# Designing a minibinder against the glycine cleavage system H protein

The chosen site on the bacterial glycine cleavage system H protein poses a problem of mixed chemistry. Acidic side chains lie scattered among exposed hydrophobic ones, across strands, loops and a helical edge, so a binder must cover nonpolar surface while accommodating the charges beside it.

Target sequence: MAEYLYNKTHEYLARKDGEYTVGISEFAVQELGDITFVELPAAGSEFRRGEPFATVESVKAVSEVYAPVDMAIVSVNEELAEHPELLNEDPLGNGYFAVVRVMDQSQISDLISDEDYKAMDKSGN

The starting design is a helical minibinder of 85 residues: SEEEENKRFEEFGKEVYELAKKMSNEELKEAIEVFLKYIKEKRGKYGTFREAFKNLSGEELIEAVKLRMARIADVMLKKVLKERQ

Co-folded model of the target and the binder:
């Protein structure tokens, strides 16, 4: 079963079957609405924690997606690029953004557990 | 402003959605194919609309607006088809 860890800007790092993937939470997708376009990085690119690595456009908004950890892009989800609605349908599964290599494993302990993330007050008044 | 333009795009999306609900499944599929063909032809030409709005003017900005509208329309028509399944 995949374990999901989150940062405060609603990106996740997940581990399943020895791989790390990154994406955005169900809450983030709900806030964005209907997704129309996703701009993904090039494979082989590297990003520092807090740097934008992707951009999401929806019907009502455009939002940058920030690296949750120092990471190198191994591959990107080409299905998401071609079918951005996958992000609405399955953001934690088929709507993932990229497979990554974590460059600084110590940063993982700074991420928010799935349990704590679900308990957070995320309401934007 | 970007916020004002996003509200206009959101209103456009709602109008397309309401129109799509009046279309047959066959009409929806035909329209989606037209929008996808256009989107594919423009793939990679512009980045996000935020970048286009910031950096472009004149005819190039108009083309970026058309591309975003096409993407919105594609999504809304697909949404209606999915709701009918």

Every structure and outcome here reflects how a structure prediction model sees the interface, and none comes from an experiment. Each trial mutates the current lead, the best design so far, and is compared with it. Residues belong to the binder unless identified as the target's.

## Helices 1 and 4

In trial 1, E10->N + R71->G + I72->F underperforms the starting design by a wide margin in silico. Originally, E10 in helix 1 rests against target V59 and K60, while in helix 4, R71 lies on target F37 and I72 on target V59. The variant cannot be placed reliably, so its contacts are unknown and no one mutation can be blamed.

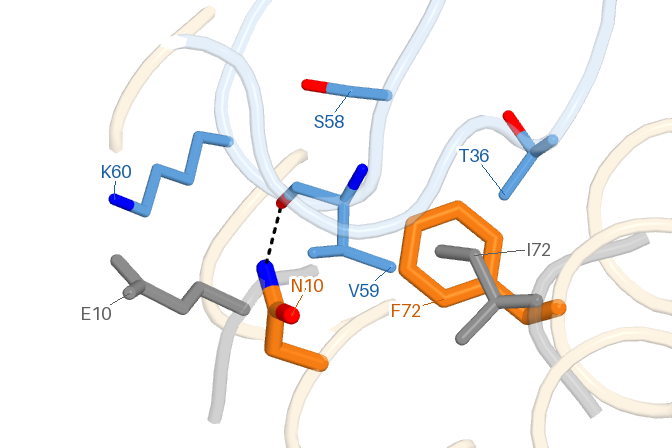
I72->F and E10->N near target T36, S58, V59 and K60, with old side chains gray, new ones orange and target residues blue. The close-ups each come from a single predicted structure, whose polar contacts are dashed; only those that persist from model to model count as bonds in the text.

Trial 2 makes V75->I in helix 4, which outperforms the start in silico and becomes the current lead. Valine touches target D34 and T36, whereas isoleucine touches target T36 and E85. K78 also settles against target E85, although N6 and E10 ease away from target K60. The extra carbon probably fills the space beside target T36 better.

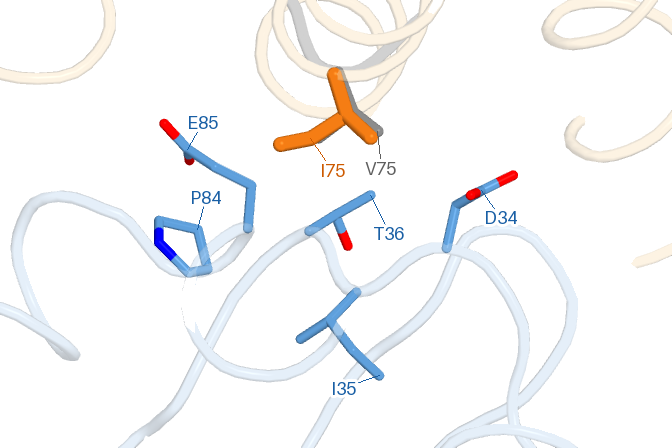
V75->I with target D34, I35, T36, P84 and E85.

With E10->K + R68->Q + R71->S, trial 3 underperforms severely in silico. In the current lead, R68 of helix 4 forms a salt bridge with target E57 and hydrogen bonds to the backbone of target S58 and V59. The variant has no dependable pose. Removing two arginines from an acidic site, while placing lysine near target K60, plausibly costs charge complementarity.

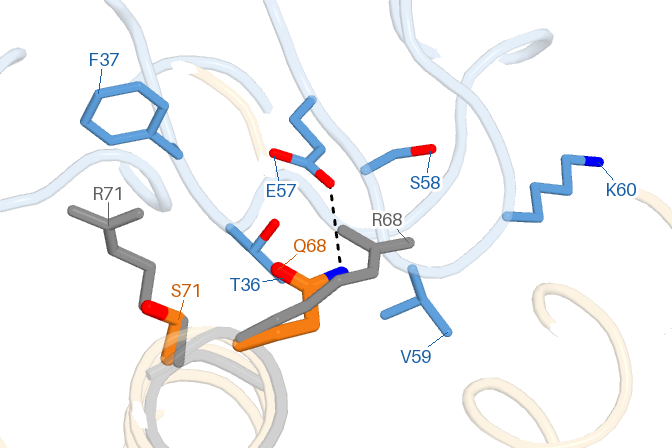
R68->Q and R71->S with target T36, F37, E57, S58, V59 and K60.

L19->I, in trial 4, matches the current lead in silico and is not kept. Neither isomer makes steady contact with the target from this helix 1 position, though E10 regains its contact with target K60.

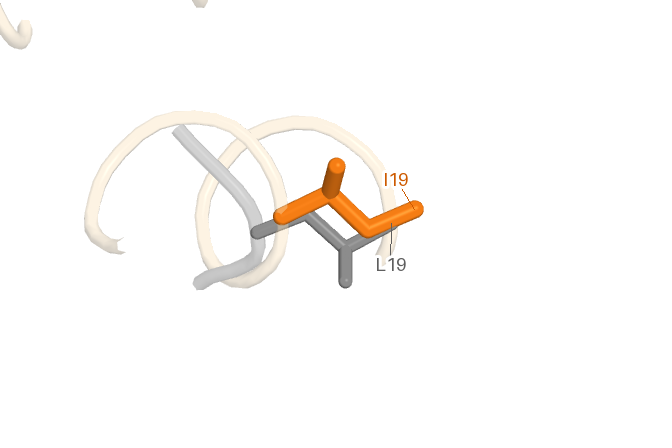
L19->I, with no target residue close enough to draw.

Trial 5 introduces A73->V + D74->W in helix 4 and outperforms the current lead in silico, so both mutations are carried forward. Position 73 has no steady target contact either way. D74 sits near the like charge of target E85, whereas tryptophan lies against target P84. Trading repulsion for ring-to-ring packing is a likely explanation, though the mutations are not separated. Elsewhere, E10 gains a backbone hydrogen bond with target V59 as R68 loses its own, N6 and E10 return to target K60, and K78 packs less closely with target E85.

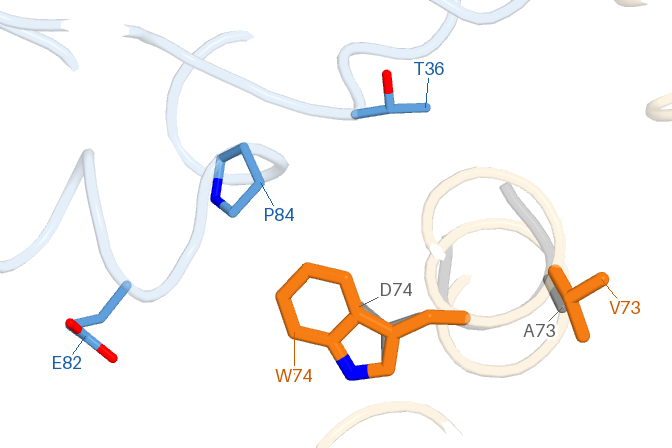
D74->W and A73->V with target T36, E82 and P84.

## Helices 2 and 3 and the acidic rim

The pair R50->Q + K79->A, in trial 6, underperforms heavily in silico. R50 in helix 3 both touches target V62 and hydrogen bonds to its backbone, and glutamine keeps only the packing. In helix 4, alanine gives up the salt bridge and packing of K79 with target D34. Either loss could matter, and a new salt bridge from R71 to target E57 evidently does not compensate.

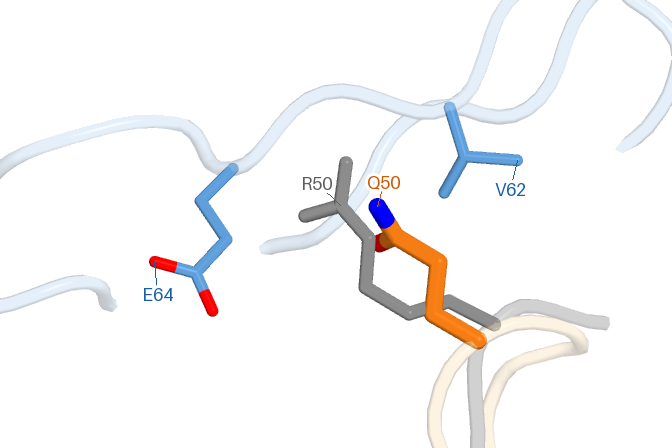
R50->Q with target V62 and E64.

For K29->E in trial 7, performance in silico is essentially unchanged, and the current lead stays. The charge reversal falls in helix 2, where neither residue engages the target.

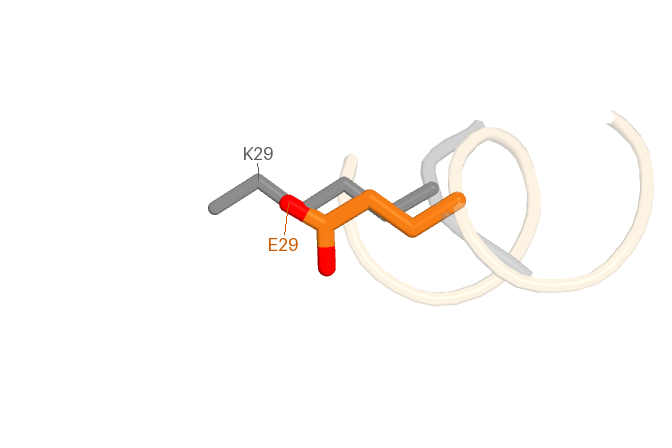
K29->E, with no target residue within drawing range.

Trial 8, E51->D, comes out level in silico and is set aside. Shortening this helix 3 side chain leaves a negative charge near target E39, so any repulsion presumably persists.

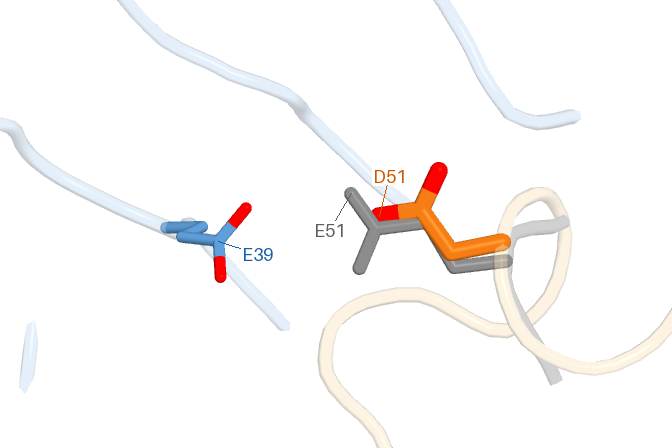
E51->D with target E39.

## Around target F37 and V59

In trial 9, E10->G + R71->V underperforms drastically in silico. The lead's E10 touches target K60 and shares a backbone hydrogen bond with target V59, while R71 covers target F37. No reliable pose emerges for the variant. Glycine may loosen helix 1, and valine lacks both the reach and the charge of arginine.

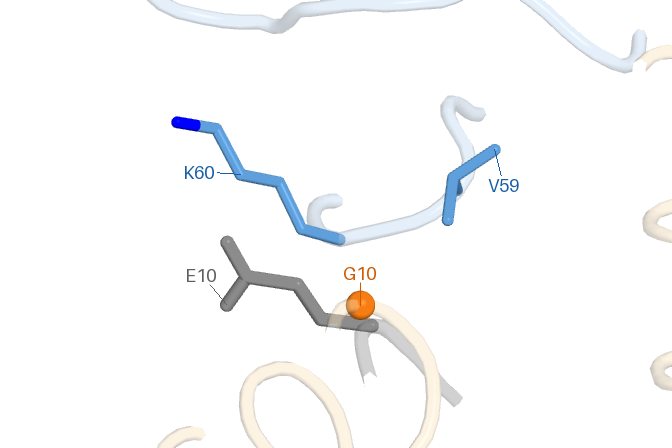
E10->G with target V59 and K60.

E2->Q + E51->W + R71->M, tested in trial 10, underperforms by a large margin in silico. Position 2 loses a glancing contact with target V62, and tryptophan removes the like charge near target E39 without finding a partner. Methionine still lies on target F37, now joined by the loop residue R43. Covering that ring may not be enough: arginine also offers positive charge to an aromatic face and its acidic surroundings.

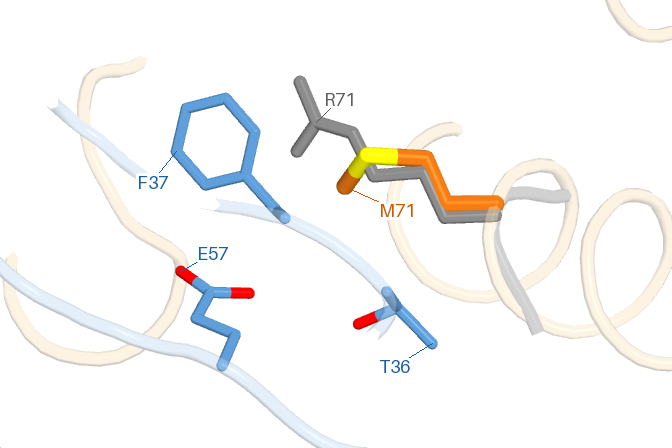
R71->M with target T36, F37 and E57.

Trial 11 combines R71->E + I72->K + I75->R and falls far below the current lead in silico. The original helix 4 residues rest on target F37, V59 and T36, respectively, and the variant cannot be positioned with confidence. Charges replacing both isoleucines would be costly to bury, and glutamate would face an already acidic surface.

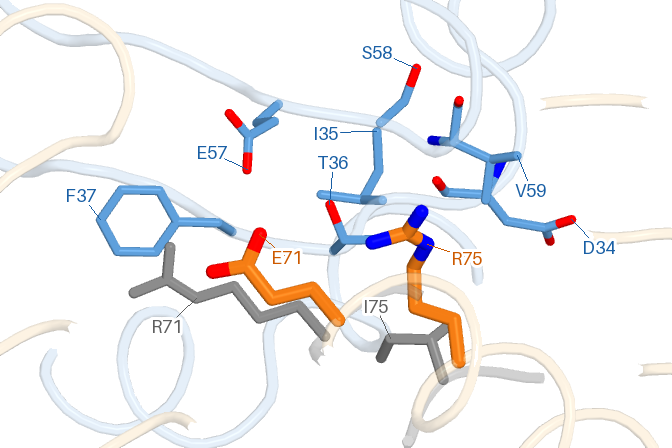
I75->R and R71->E, with the variant laid onto the earlier design's pose, beside target D34, I35, T36, F37, E57, S58 and V59.

E51->D + I72->V leaves trial 12 on a par with the current lead in silico, and neither is adopted. Aspartate again sits near target E39, and valine preserves the contact with target V59, suggesting that position 72 tolerates a slightly smaller branched side chain.

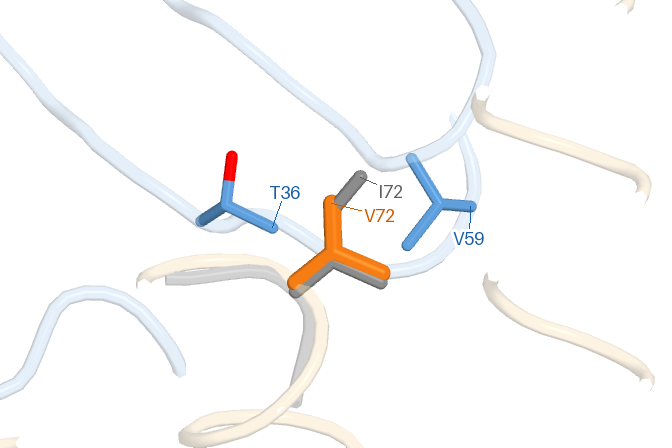
I72->V with target T36 and V59.

Trial 13, F9->M + R71->Q, underperforms sharply in silico. Both residues at position 9 in helix 1 only graze target V59. Glutamine keeps the contact with target F37, but the loop residue T48 leaves that ring, and R43 moves onto it at the expense of a salt bridge with target E82. Again a neutral residue at 71 seems an inadequate substitute, although it is not tested alone.

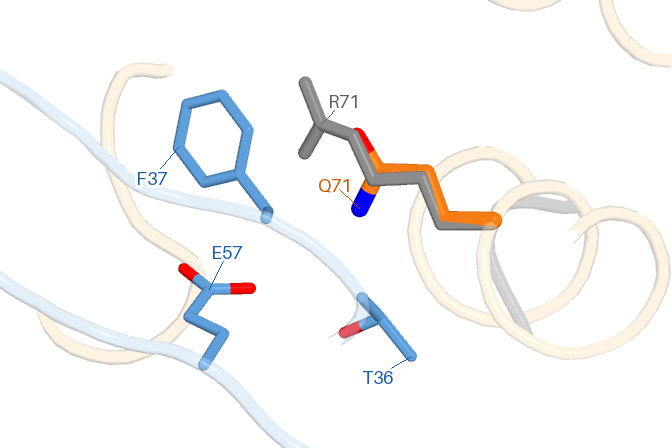
R71->Q with target T36, F37 and E57.

## The target's strands and the supporting helices

With R50->K + K79->H, trial 14 greatly underperforms in silico. Lysine touches target V62 but lacks the backbone hydrogen bond, and histidine exchanges the salt bridge with target D34 for a hydrogen bond. T48 and E51 also draw away from target E39. Positive charge at 50 may not suffice without arginine's longer reach, but the change at 79 could equally be responsible.

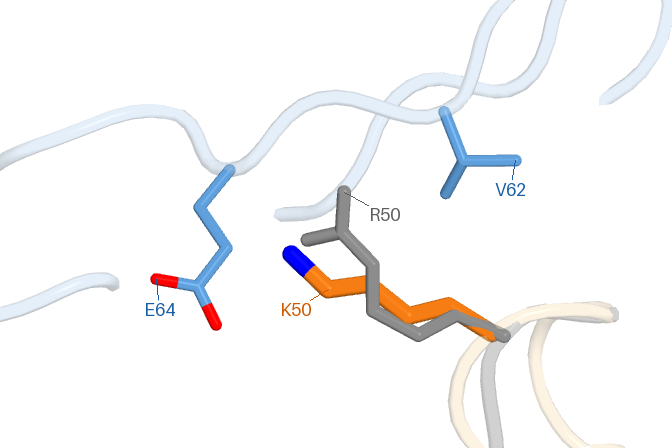
R50->K with target V62 and E64.

In trial 15, E5->Y + F53->M + V65->A outperforms the current lead in silico and replaces it. These positions, in helices 1, 3 and 4, make no steady target contact before or after. T48 shifts from target E39 to target V62, but the contacts do not really explain the gain.

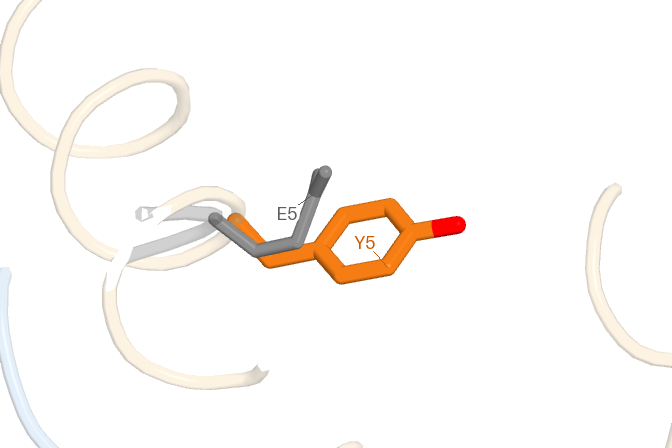
E5->Y, with no target residue near enough to show.

R50->V + R71->M, in trial 16, underperforms the new lead very substantially in silico. Valine still meets target V62 and methionine still meets target F37, but the backbone hydrogen bond and both positive charges are gone. Nonpolar contact alone appears unable to replace this pair of arginines.

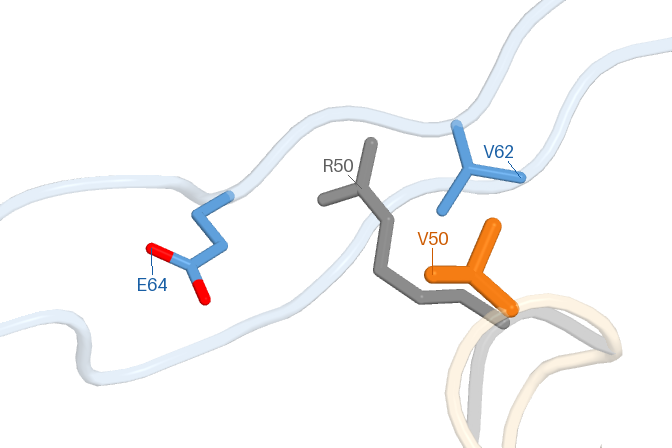
R50->V with target V62 and E64.

Trial 17 makes T48->S + R71->M + I75->V and trails far behind in silico. Threonine nestles against target F37, T55 and V62, whereas serine, lacking its methyl group, only brushes them. Positions 71 and 75 keep their partners, target F37 and T36, and M76 gains contact with target V59. Looser packing and the missing arginine may both contribute.

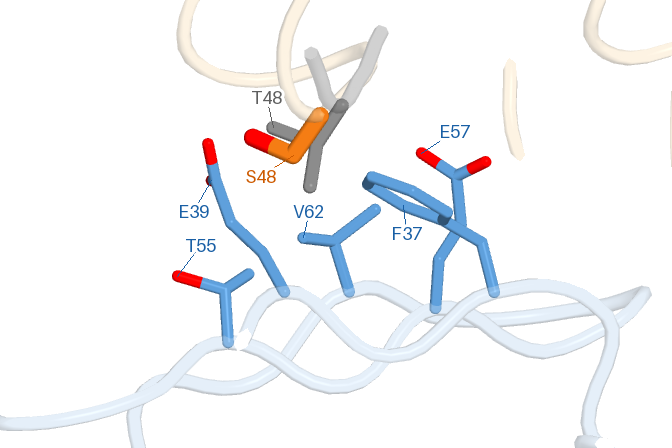
T48->S with target F37, E39, T55, E57 and V62.

The mutations of trial 18, K22->Q + W74->D + I75->S, underperform in silico. Position 22 in helix 1 stays clear of the target. Aspartate abandons target P84 and restores the like charge near target E85, while serine merely skims target T36 and its neighbours. E10 loses its backbone hydrogen bond, though K78 moves closer to target E85. The result fits a preference for larger nonpolar residues at 74 and 75.

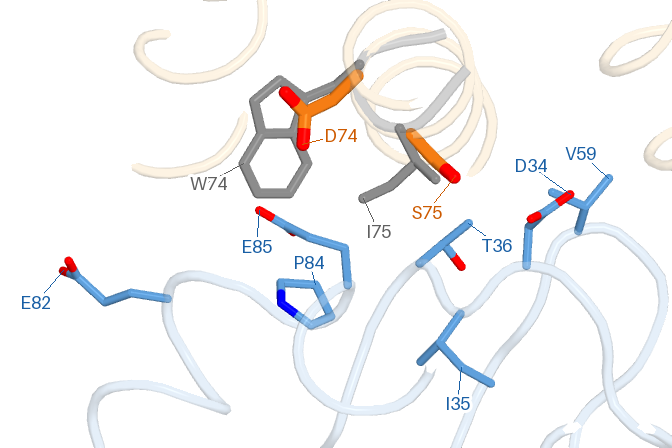
I75->S and W74->D with target D34, I35, T36, V59, E82, P84 and E85.

In trial 19, R50->K + R68->M underperforms by a wide margin in silico. Lysine again misses the hydrogen bond to target V62. Methionine touches target E57 but can form neither the salt bridge nor the hydrogen bond to the backbone of target S58. K78 gains packing with target E85, while N6 leaves target K60 and E10 loses its backbone bond. The lost polar interactions are the probable cause.

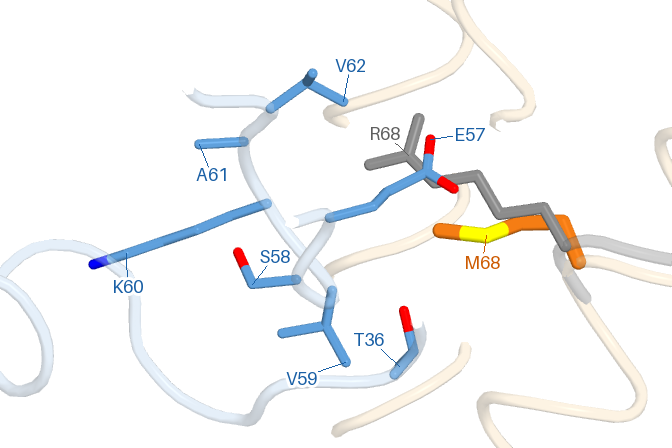
R68->M with target T36, E57, S58, V59, K60, A61 and V62.

## What the site asks of a binder

The overall best design comes from trial 15 and carries E5->Y + F53->M + V65->A + A73->V + D74->W + V75->I. It far outperforms the start in silico, and its interface is predicted with confidence.

Final sequence: SEEEYNKRFEEFGKEVYELAKKMSNEELKEAIEVFLKYIKEKRGKYGTFREAMKNLSGEELIEAAKLRMARIVWIMLKKVLKERQ

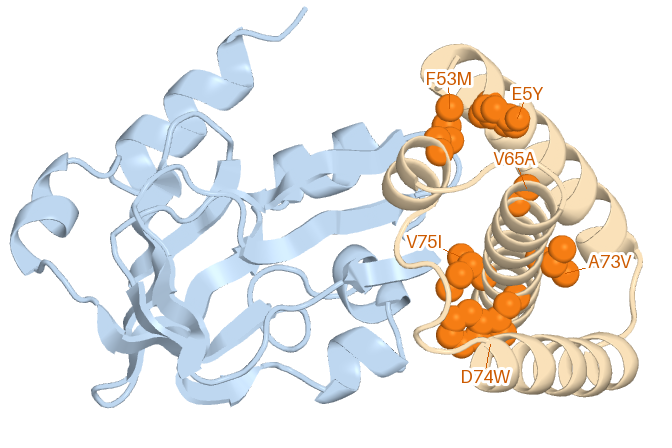
The whole final complex, with the target pale blue, the binder pale orange and side chains that differ from the start as orange spheres.

The predictions favor arginine at 50 for the backbone of target V62, at 68 for target E57 and the backbone of S58, and at 71 over target F37. Every variant replacing one of these fares far worse, although each also carries other mutations. Lysines at 78, 79 and 82 form modelled salt bridges with target E85, D34 and E89, as R43 does with target E82.

Between these charges, the predictions favor close packing: isoleucine at 75 against target T36, tryptophan at 74 against target P84, isoleucine or valine at 72 against target V59, and threonine at 48 on the target's strands. Only the gain at 75 is isolated by a single mutation. The backbones of E10 and F49 add hydrogen bonds to target V59 and E57. The changes to avoid, on this computed evidence, are replacing the three arginines, even where packing survives, putting charged or small polar residues in place of the isoleucines, and returning an acid to position 74 beside target E85.